# Fitting a minibinder to an AraC/XylS-type helix-turn-helix domain

The target was an HTH AraC/XylS-type domain-containing protein from Gammaproteobacteria. Its largely helical site posed a problem of mixed chemistry: alanine, valine, leucine and aromatic side chains lay among histidines, glutamines and an arginine. A binder had to cover the greasy surface without burying those polar groups unpaired.

Target sequence: MQPRPIAETSSPFPSPTQGLDWGNDHHHARIANVLRHMQAHFAEPLDINALADIASMSQSSLHQHFNAVTNASPLQYIKAIRLHRAQHLLSDSQLSVSEAAWEAGYQSLSQFSREYKRLFGDVPSRAVGSVVG

Starting binder, 89 residues: SIEALVRAIVAILKSIDDENEGIKLVKLLARFLVERRGDPEEILRIKERVGRKIRNDPRASERVLRMLSYVFDQLDELAEEEEERRRRR

Here is the predicted structure of the unmutated complex.
């Protein structure tokens, strides 16, 4: 039975801010873990409860600190991951538009196309084989 | 905020042993923020602040310093892409 060591964080000697990086900077490491998880699992449905658990935060605290780091919500961020992954697949592999959308975690090709165009300014089919530097 | 982002990037570099995973995560995060802010000069500010925190951290290993150098190269490429994109309107 290991309760969280609250006494360490409330010590009057060295404050927790001096022992770590200052005024809850461990929250930035927790958000880094969330970002790492999202990069590895972007194709799965977004599960805010799971992200909050990974961060050891409430959902409210997760949204607050995630926004402080990324200037966005987790939903906005995972959409960007999926779209950038799909763009990479279209240009660097021989996947079709539908295959790239599927690999990136989209279940709707029309939704993929709209969101892709909104982010990149062009339809996904223009990216197929466009290896222009 | 820029400071929160910088601290998260530092945490990524220190905690992820796989260099490719760490570099890829930082590049993606930086690209996301440049796209939302539309300012490639933000990349230069990020580089300066991350570099200062890592070089001033006595716990920074040679691996972390090597990752930092490679990350800076990727961020420079990103900044050039964004400057070129802004010039082509």
């Amino acid at each position: 039975m290991q309760p969280r060591p609250i006494a360490e964080t409330s010590s009057p000697f060295p404050s927790p801010t001096q022992g770590l990086d200052w005024g809850n900077d461990h929250h930035h490491a927790r958000i880094a873990n969330v970002l790492r998880h999202m990069q590895a699992h972007f194709a799965e449905p977004l599960d805010i409860n799971a992200l909050a658990d990974i961060a050891s935060m409430s959902q409210s605290s997760l949204h607050q600190h995630f926004n402080a780091v990324t200037n966005a919500s987790p939903l906005q961020y995972i959409k960007a991951i999926r779209l950038h992954r799909a763009q990479h697949l279209l240009s660097d592999s021989q996947l079709s538009v539908s295959e790239a959308a599927w690999e990136a975690g989209y279940q709707s090709l029309s939704q993929f196309s709209r969101e892709y165009k909104r982010l990149f300014g062009d339809v996904p089919s223009r990216a197929v084989g466009s290896v222009v530097g | 905020s820029i400071e929160a982002l910088v601290r998260a990037i530092v945490a990524i570099l220190k905690s992820i042993d796989d260099e490719n995973e760490g570099i890829k995560l930082v590049k993606l995060l930086a690209r996301f923020l440049v796209e939302r802010r539309g300012d490639p000069e933000e990349i230069l500010r990020i580089k300066e602040r991350v570099g200062r925190k890592i070089r001033n951290d006595p716990r920074a290993s040679e691996r972390v310093l090597r990752m930092l150098s490679y990350v800076f190269d990727q961020l420079d490429e990103l900044a050039e892409e964004e400057e070129e994109r802004r010039r082509r309107r």

Every structure and outcome described here was computed, and none was measured.

In the starting model, binder helix 1 lay against target H28, A29, A32, A68 and V69. Helix 2 ran from target L35, R36 and Q39 across to Y77, A80, I81 and H84. Each variant carried two replacements in the binder and was compared with the parent, the best design up to that point.

## 1. L29S and R37Y

When L29S and R37Y were put into the binder, predicted affinity fell sharply. In the parent, binder L29 rested against target L35 and Y77, while binder R37 only grazed target N71. The variant could not be placed reliably on the target. Small, polar serine probably left a hydrophobic surface uncovered, although the tyrosine may have contributed.

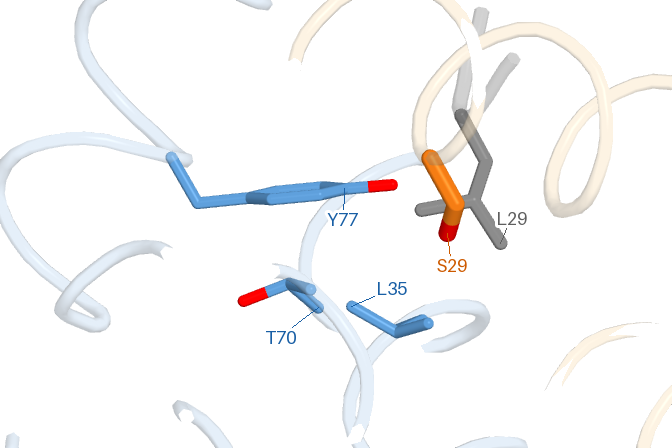
Binder L29S near target L35, T70 and Y77, with the old side chain gray, the new one orange and target residues blue. The close-ups each come from a single predicted structure, whose polar contacts are dashed; the description keeps to bonds found in a majority of the models.

## 2. L29E and R37T

Under L29E and R37T, the modelled interface became far weaker. Again no dependable binding arrangement emerged. Glutamate would bring a charge against target L35 and Y77, where shedding its water would be costly. Two different pairs had now pointed toward binder L29, but both also removed binder R37.

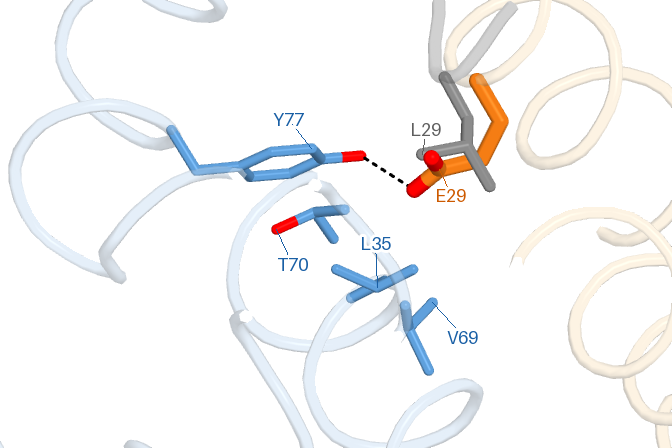
Binder L29E with target L35, V69, T70 and Y77.

## 3. K24E and R36Q

According to the structural model, K24E and R36Q left binding essentially unaffected, and the parent was kept. Binder position 24 brushed target Q39 with either charge. Binder Q36 preserved the arginine's hydrogen bond to the backbone of target N71 but lost its contact with target A72. A neutral donor apparently could serve here, unless the two replacements offset each other.

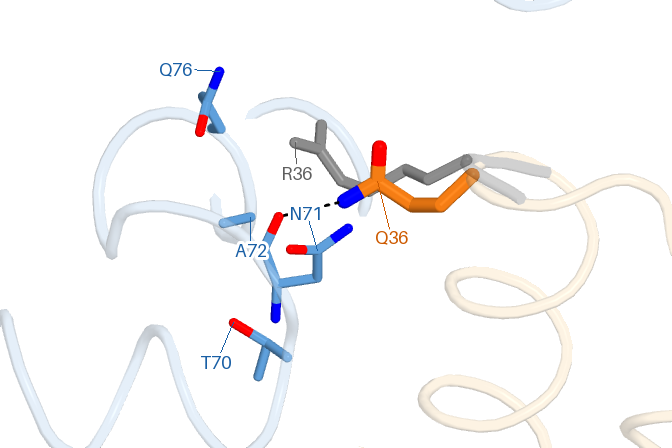
Binder R36Q with target T70, N71, A72 and Q76.

## 4. E21A and R37W

Following E21A and R37W, the binder was predicted to bind much more weakly. Binder E21 had lain against target R36 and formed a salt bridge with it, which alanine cannot do. Tryptophan meanwhile added bulk at the rim near target N71. The model settled on no trustworthy complex, and either replacement could have been responsible.

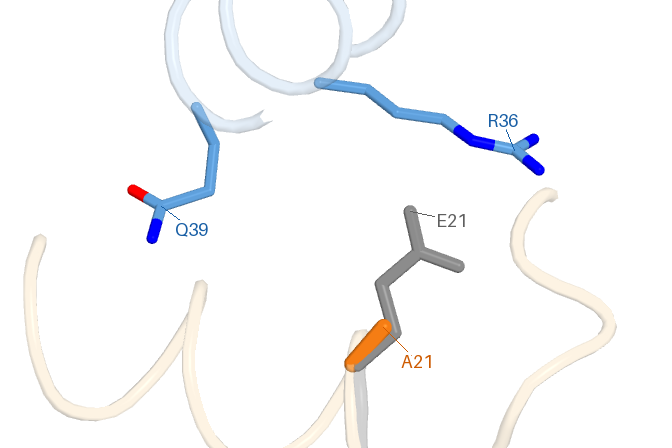
Binder E21A with target R36 and Q39.

## 5. K24E and K27E

K24E and K27E appeared to improve predicted binding, and this variant became the parent. The contacts did not explain the gain: binder position 24 still only skimmed target Q39, and position 27 had no lasting partner before or after. Both replacements made helix 2 more negative, which might have suited a site containing target R36. Neither was tested alone.

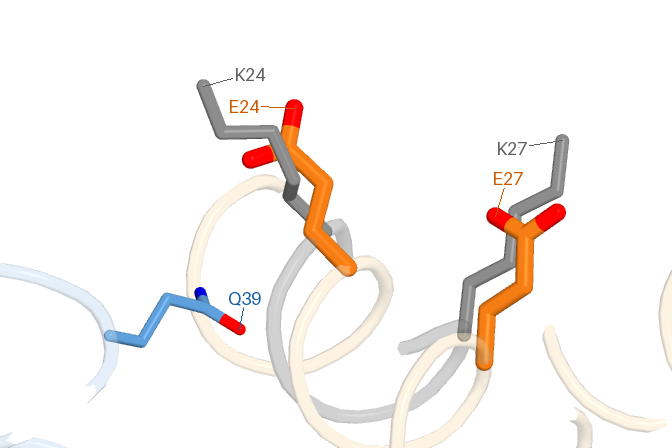
Binder K24E and K27E with target Q39.

## 6. K14V and E35L

The next variant, K14V with E35L, was predicted to be a far looser binder than the parent. Binder position 14 stayed clear of the target. At binder position 35, a hydrogen bond to target H84 gave way to a leucine contact with target L119. Nonpolar contact was probably a poor substitute for pairing with the histidine, though valine at 14 could also have unsettled helix 1.

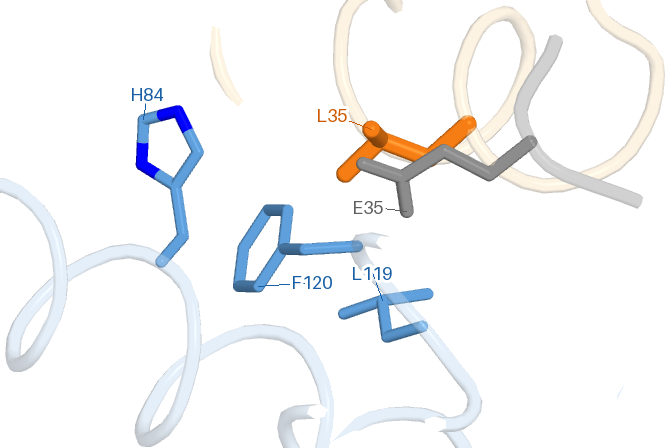
Binder E35L with target H84, L119 and F120.

## 7. A4E and L25I

With A4E and L25I in the binder, predicted affinity rose, and both were carried forward into a new parent. Binder E4 kept the alanine's contacts with target A68 and V69 and added a hydrogen bond to target H28. Binder I25 touched only target R36, whereas leucine had also reached L35 and Q39.

Nearby, binder A11 gained contact with target H28, and binder L28 with target Y77. The new hydrogen bond was an attractive explanation, but the branched isoleucine may also have helped helix 2 settle.

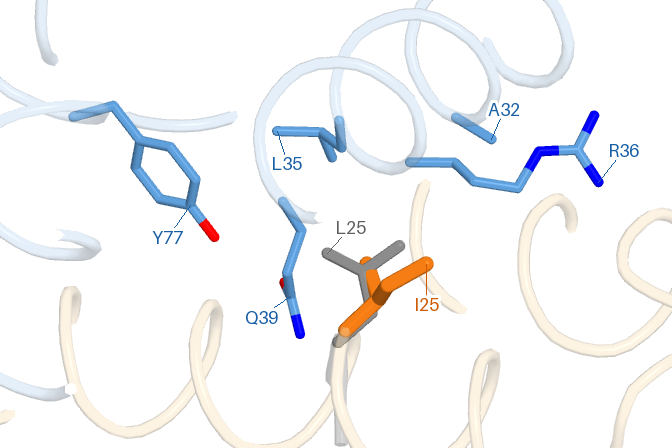
Binder L25I with target A32, L35, R36, Q39 and Y77.

## 8. A8L and K53R

Under A8L and K53R, the computed interface became neither stronger nor weaker, so the parent stood. Binder A8 had touched only target V69, while leucine also reached H28, I31, A32 and L35. However, binder A11 lost target A29, and position 53 on binder helix 3 remained outside the interface. There was evidently room for leucine, but broader contact brought no net gain.

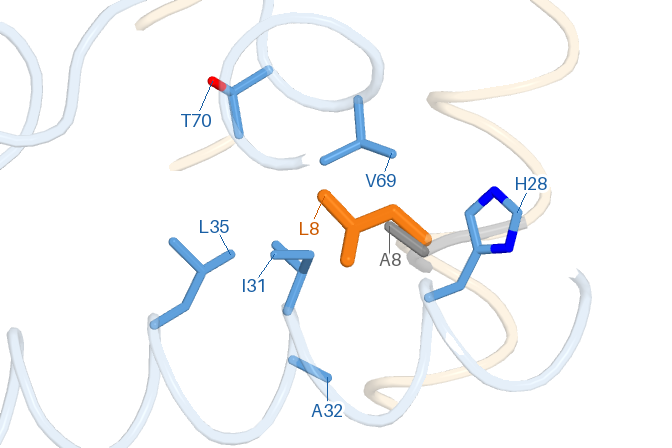
Binder A8L with target H28, I31, A32, L35, V69 and T70.

## 9. S15E and E21W

According to the model, S15E and E21W greatly decreased binding. In the parent, binder S15 lay just within reach of target A32, and binder E21 leaned on target R36. The variant's position on the target was too uncertain to read contacts from. As with E21A, an acid beside the arginine had been removed, a plausible cause that the pairing could not establish.

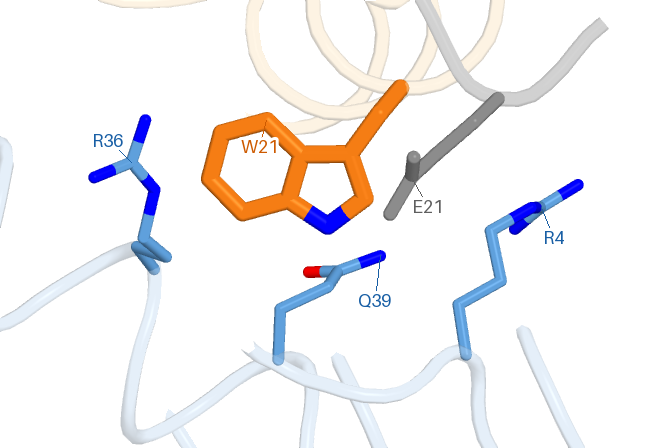
Binder E21W with target R4, R36 and Q39.

## 10. F32L and E35A

Following F32L and E35A, the binder was expected to bind more weakly. The ring of binder F32 had spanned target A72, Q76, Y77 and A80, whereas leucine met Y77 and L119. Binder A35 lost the hydrogen bond to target H84 and only grazed R118 and L119.

The binder also shifted. Its E24 gained a hydrogen bond to target Q39, its L28 reached target A80, and its L29 traded target Y77 for T70, while its E4 left target V69. The new contacts apparently did not repay the loss of a broad ring and a polar partner.

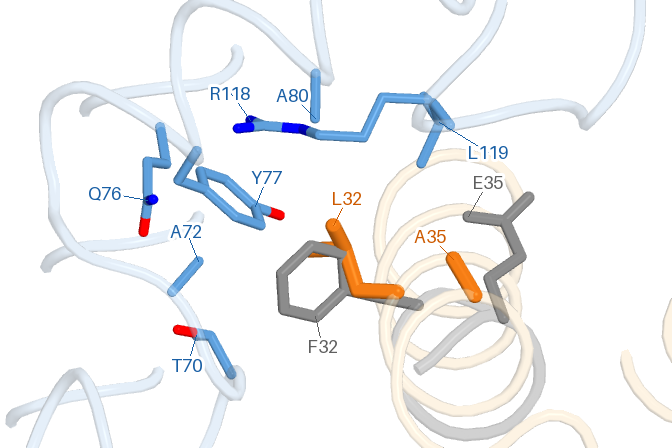
Binder F32L and E35A with target T70, A72, Q76, Y77, A80, R118 and L119.

## 11. S15E and L28I

S15E and L28I appeared to impair binding in the model. Binder E15 made contact with target A29, where serine had only skimmed A32. Binder L28 had nestled against target Y77, I81 and H84, but isoleucine met Q39 instead. Branching closer to the backbone probably spoiled the fit, although a charge beside target A29 may have cost something too.

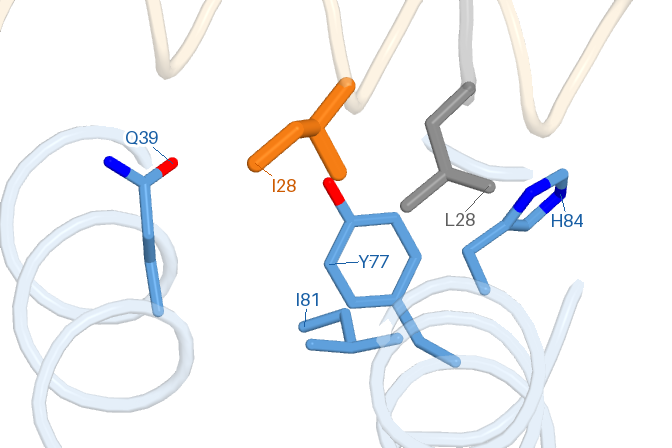
Binder L28I with target Q39, Y77, I81 and H84.

## 12. A11V and L29Y

The variant carrying A11V and L29Y was computed to be a much looser binder than the parent. Binder V11 kept its contacts with target H28 and A29. Binder Y29 gave up target Y77 for L35, V69 and T70, and hydrogen-bonded to the V69 backbone.

Elsewhere, binder L28 exchanged target Y77 for Q39, and binder E4 lost target V69. The larger side chains may have pushed their neighbours out of place, leaving both positions 28 and 29 of the binder off target Y77.

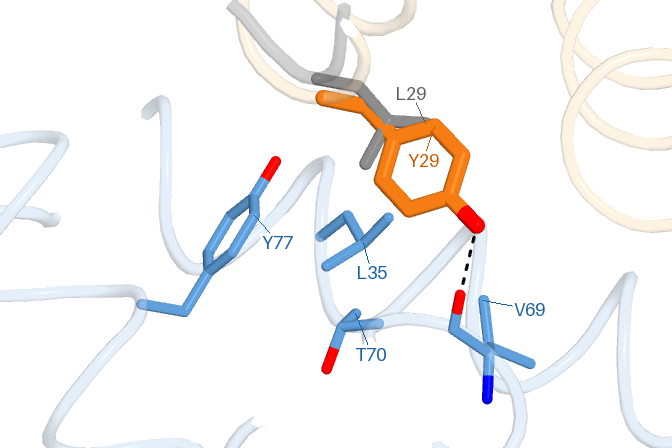
Binder L29Y with target L35, V69, T70 and Y77.

## 13. E4N and L5I

When E4N and L5I were introduced, predicted affinity held, and the parent was retained. Binder N4 preserved the hydrogen bond to target H28 and the contact with A68, but not with V69. Binder position 5 remained marginal to target V69. The binder moved, and its L29 left target Y77, so that single contact was not indispensable. Hydrogen bonding at position 4 seemed to matter more than charge.

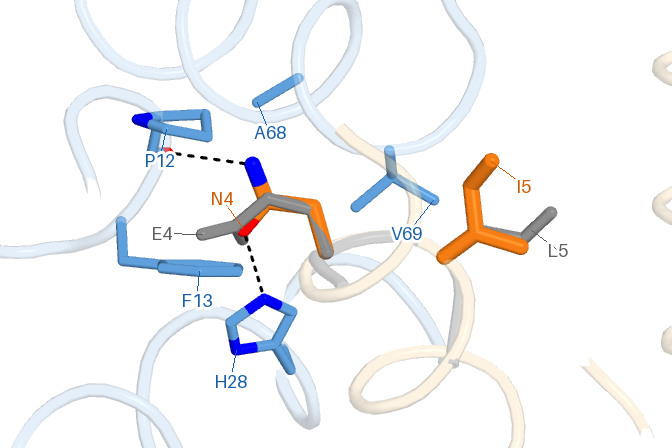
Binder E4N and L5I with target P12, F13, H28, A68 and V69.

## 14. A8Y and A11L

Under A8Y and A11L, the predicted interface became far weaker. The two binder alanines had sat against target V69, H28 and A29, and enlarging both left no credible docked arrangement. Since leucine had been tolerated at position 8, the likely problem was the tyrosine ring, added bulk at 11, or the two together.

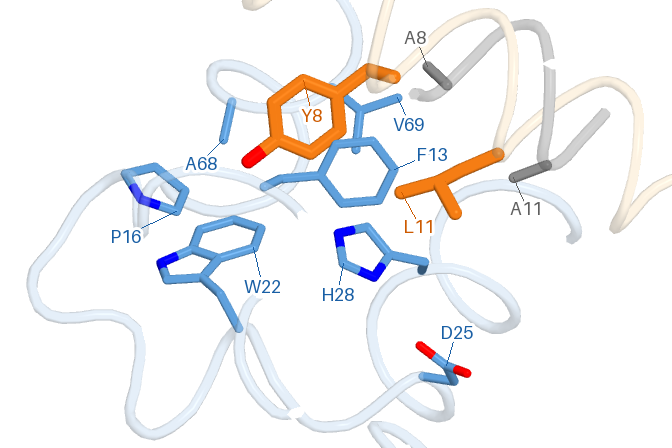
Binder A8Y and A11L with target F13, P16, W22, D25, H28, A68 and V69.

## 15. I16F and E24H

According to the structural model, I16F and E24H decreased binding. In the binder's loop, F16 kept the isoleucine's contact with target R36 and added A32. Binder H24 grazed target Q39 just as glutamate had. These contacts offered no explanation, though losing negative charge on helix 2 was one possibility.

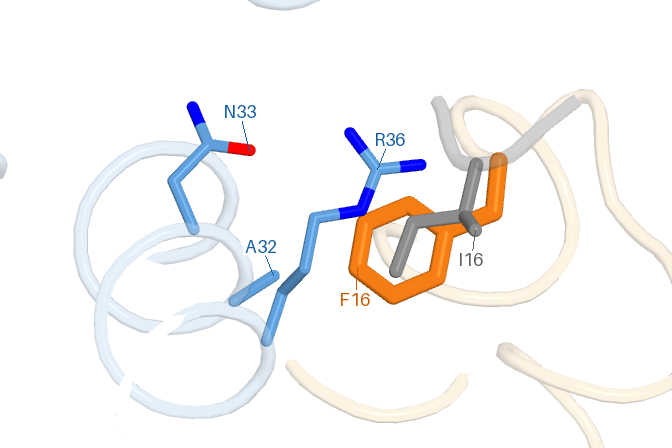
Binder I16F with target A32, N33 and R36.

## 16. A11G and L29F

Following A11G and L29F, the binder was predicted to bind far more weakly. No reliable complex was found. Glycine removed the methyl group facing target H28 and A29 and tends to loosen helices, while phenylalanine brought a rigid ring to the position beside target Y77. Smaller, charged and aromatic substitutes for binder L29 had all accompanied large losses, suggesting a need for both leucine's shape and its hydrophobicity.

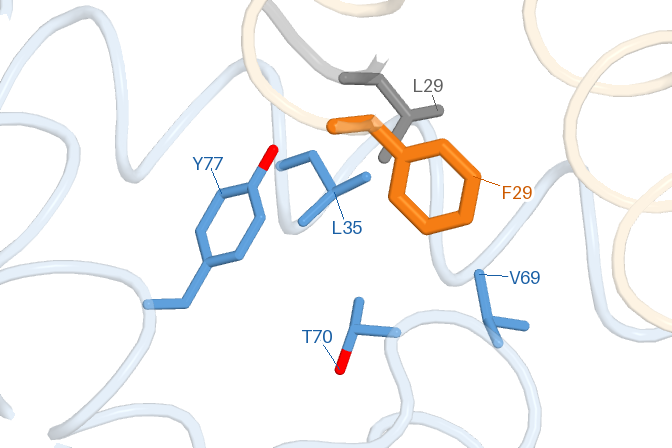
Binder L29F with target L35, V69, T70 and Y77.

## 17. A8G and E21W

A8G and E21W appeared to impair modelled binding severely. Binder G8 made only glancing contact with target H28 and V69, while binder W21 lay against target R36 and Q39.

The binder shifted, forming salt bridges from its D17 to target R36 and from its E24 to target R85, and bringing its I12 against target L35. Yet binder S1 lost its backbone hydrogen bond to target A68, binder E4 lost target V69, and binder A11 lost target A29. The salt bridges apparently could not compensate for a poorly seated helix 1.

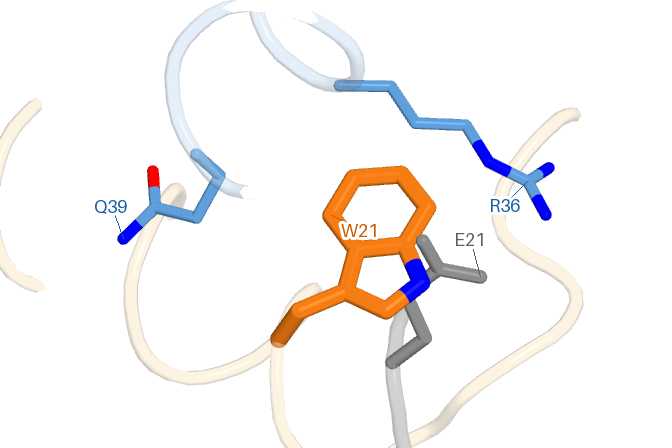
Binder E21W with target R36 and Q39.

## 18. E24D and R36K

The pair E24D and R36K gave a looser predicted binder than the parent. Binder D24 still brushed target Q39. Binder K36 kept the hydrogen bond to the target N71 backbone and lay closer against that residue, and binder F32 gained target T70. The contacts did not account for the decline, although aspartate's lower helix propensity might have played a part.

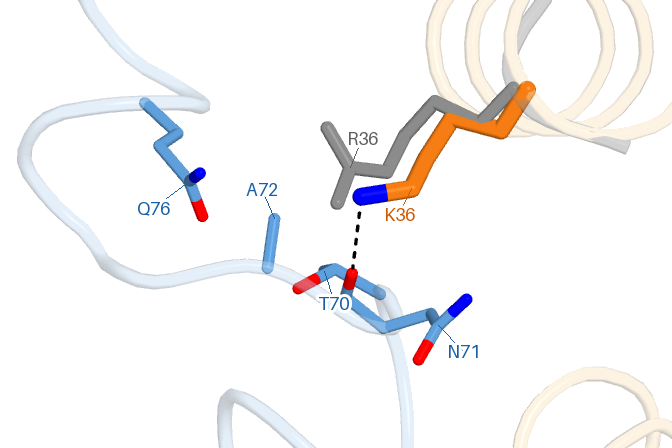
Binder R36K with target T70, N71, A72 and Q76.

## The best design and what this target wants

The best design was variant 7, carrying A4E, K24E, L25I and K27E. It was predicted to bind more strongly than the starting binder, with a confidently modelled interface.

Final sequence: SIEELVRAIVAILKSIDDENEGIEIVELLARFLVERRGDPEEILRIKERVGRKIRNDPRASERVLRMLSYVFDQLDELAEEEEERRRRR

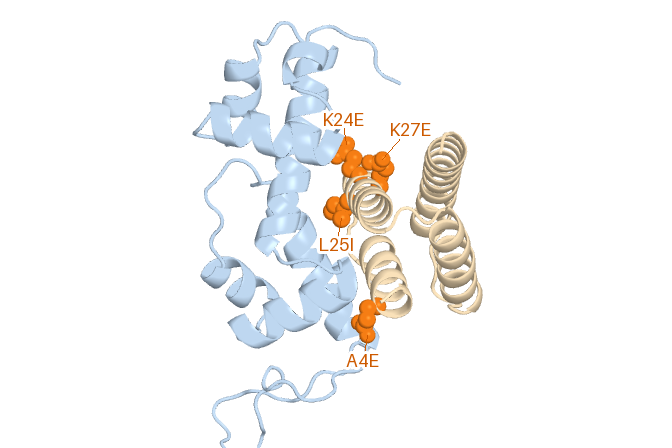
The final complex, with the target pale blue, the binder pale orange and side chains that differ from the start as orange spheres.

Because replacements came in pairs, the preferences at individual positions remained inferences. On binder helix 2, the predictions favored a hydrophobic centre: L28 against target Y77, I81 and H84, L29 beside target Y77, and F32 across target A72, Q76, Y77 and A80. Around it they favored binder E21 and I25 by target R36, binder E35 paired with target H84, and a donor at binder position 36, arginine or glutamine, for the target N71 backbone. Glutamates at binder positions 24 and 27 were favored together despite making little direct contact.

On binder helix 1, the predictions favored a hydrogen-bonding side chain at position 4 for target H28, alanine or leucine at 8 against target V69, and alanine at 11 against target H28 and A29.

They argued against polar or aromatic residues at binder position 29, removing the acids at 21 and 35, glycine or tyrosine at 8, and resizing 11. Extra contacts were not enough in these models, particularly when they came at the expense of the existing fit.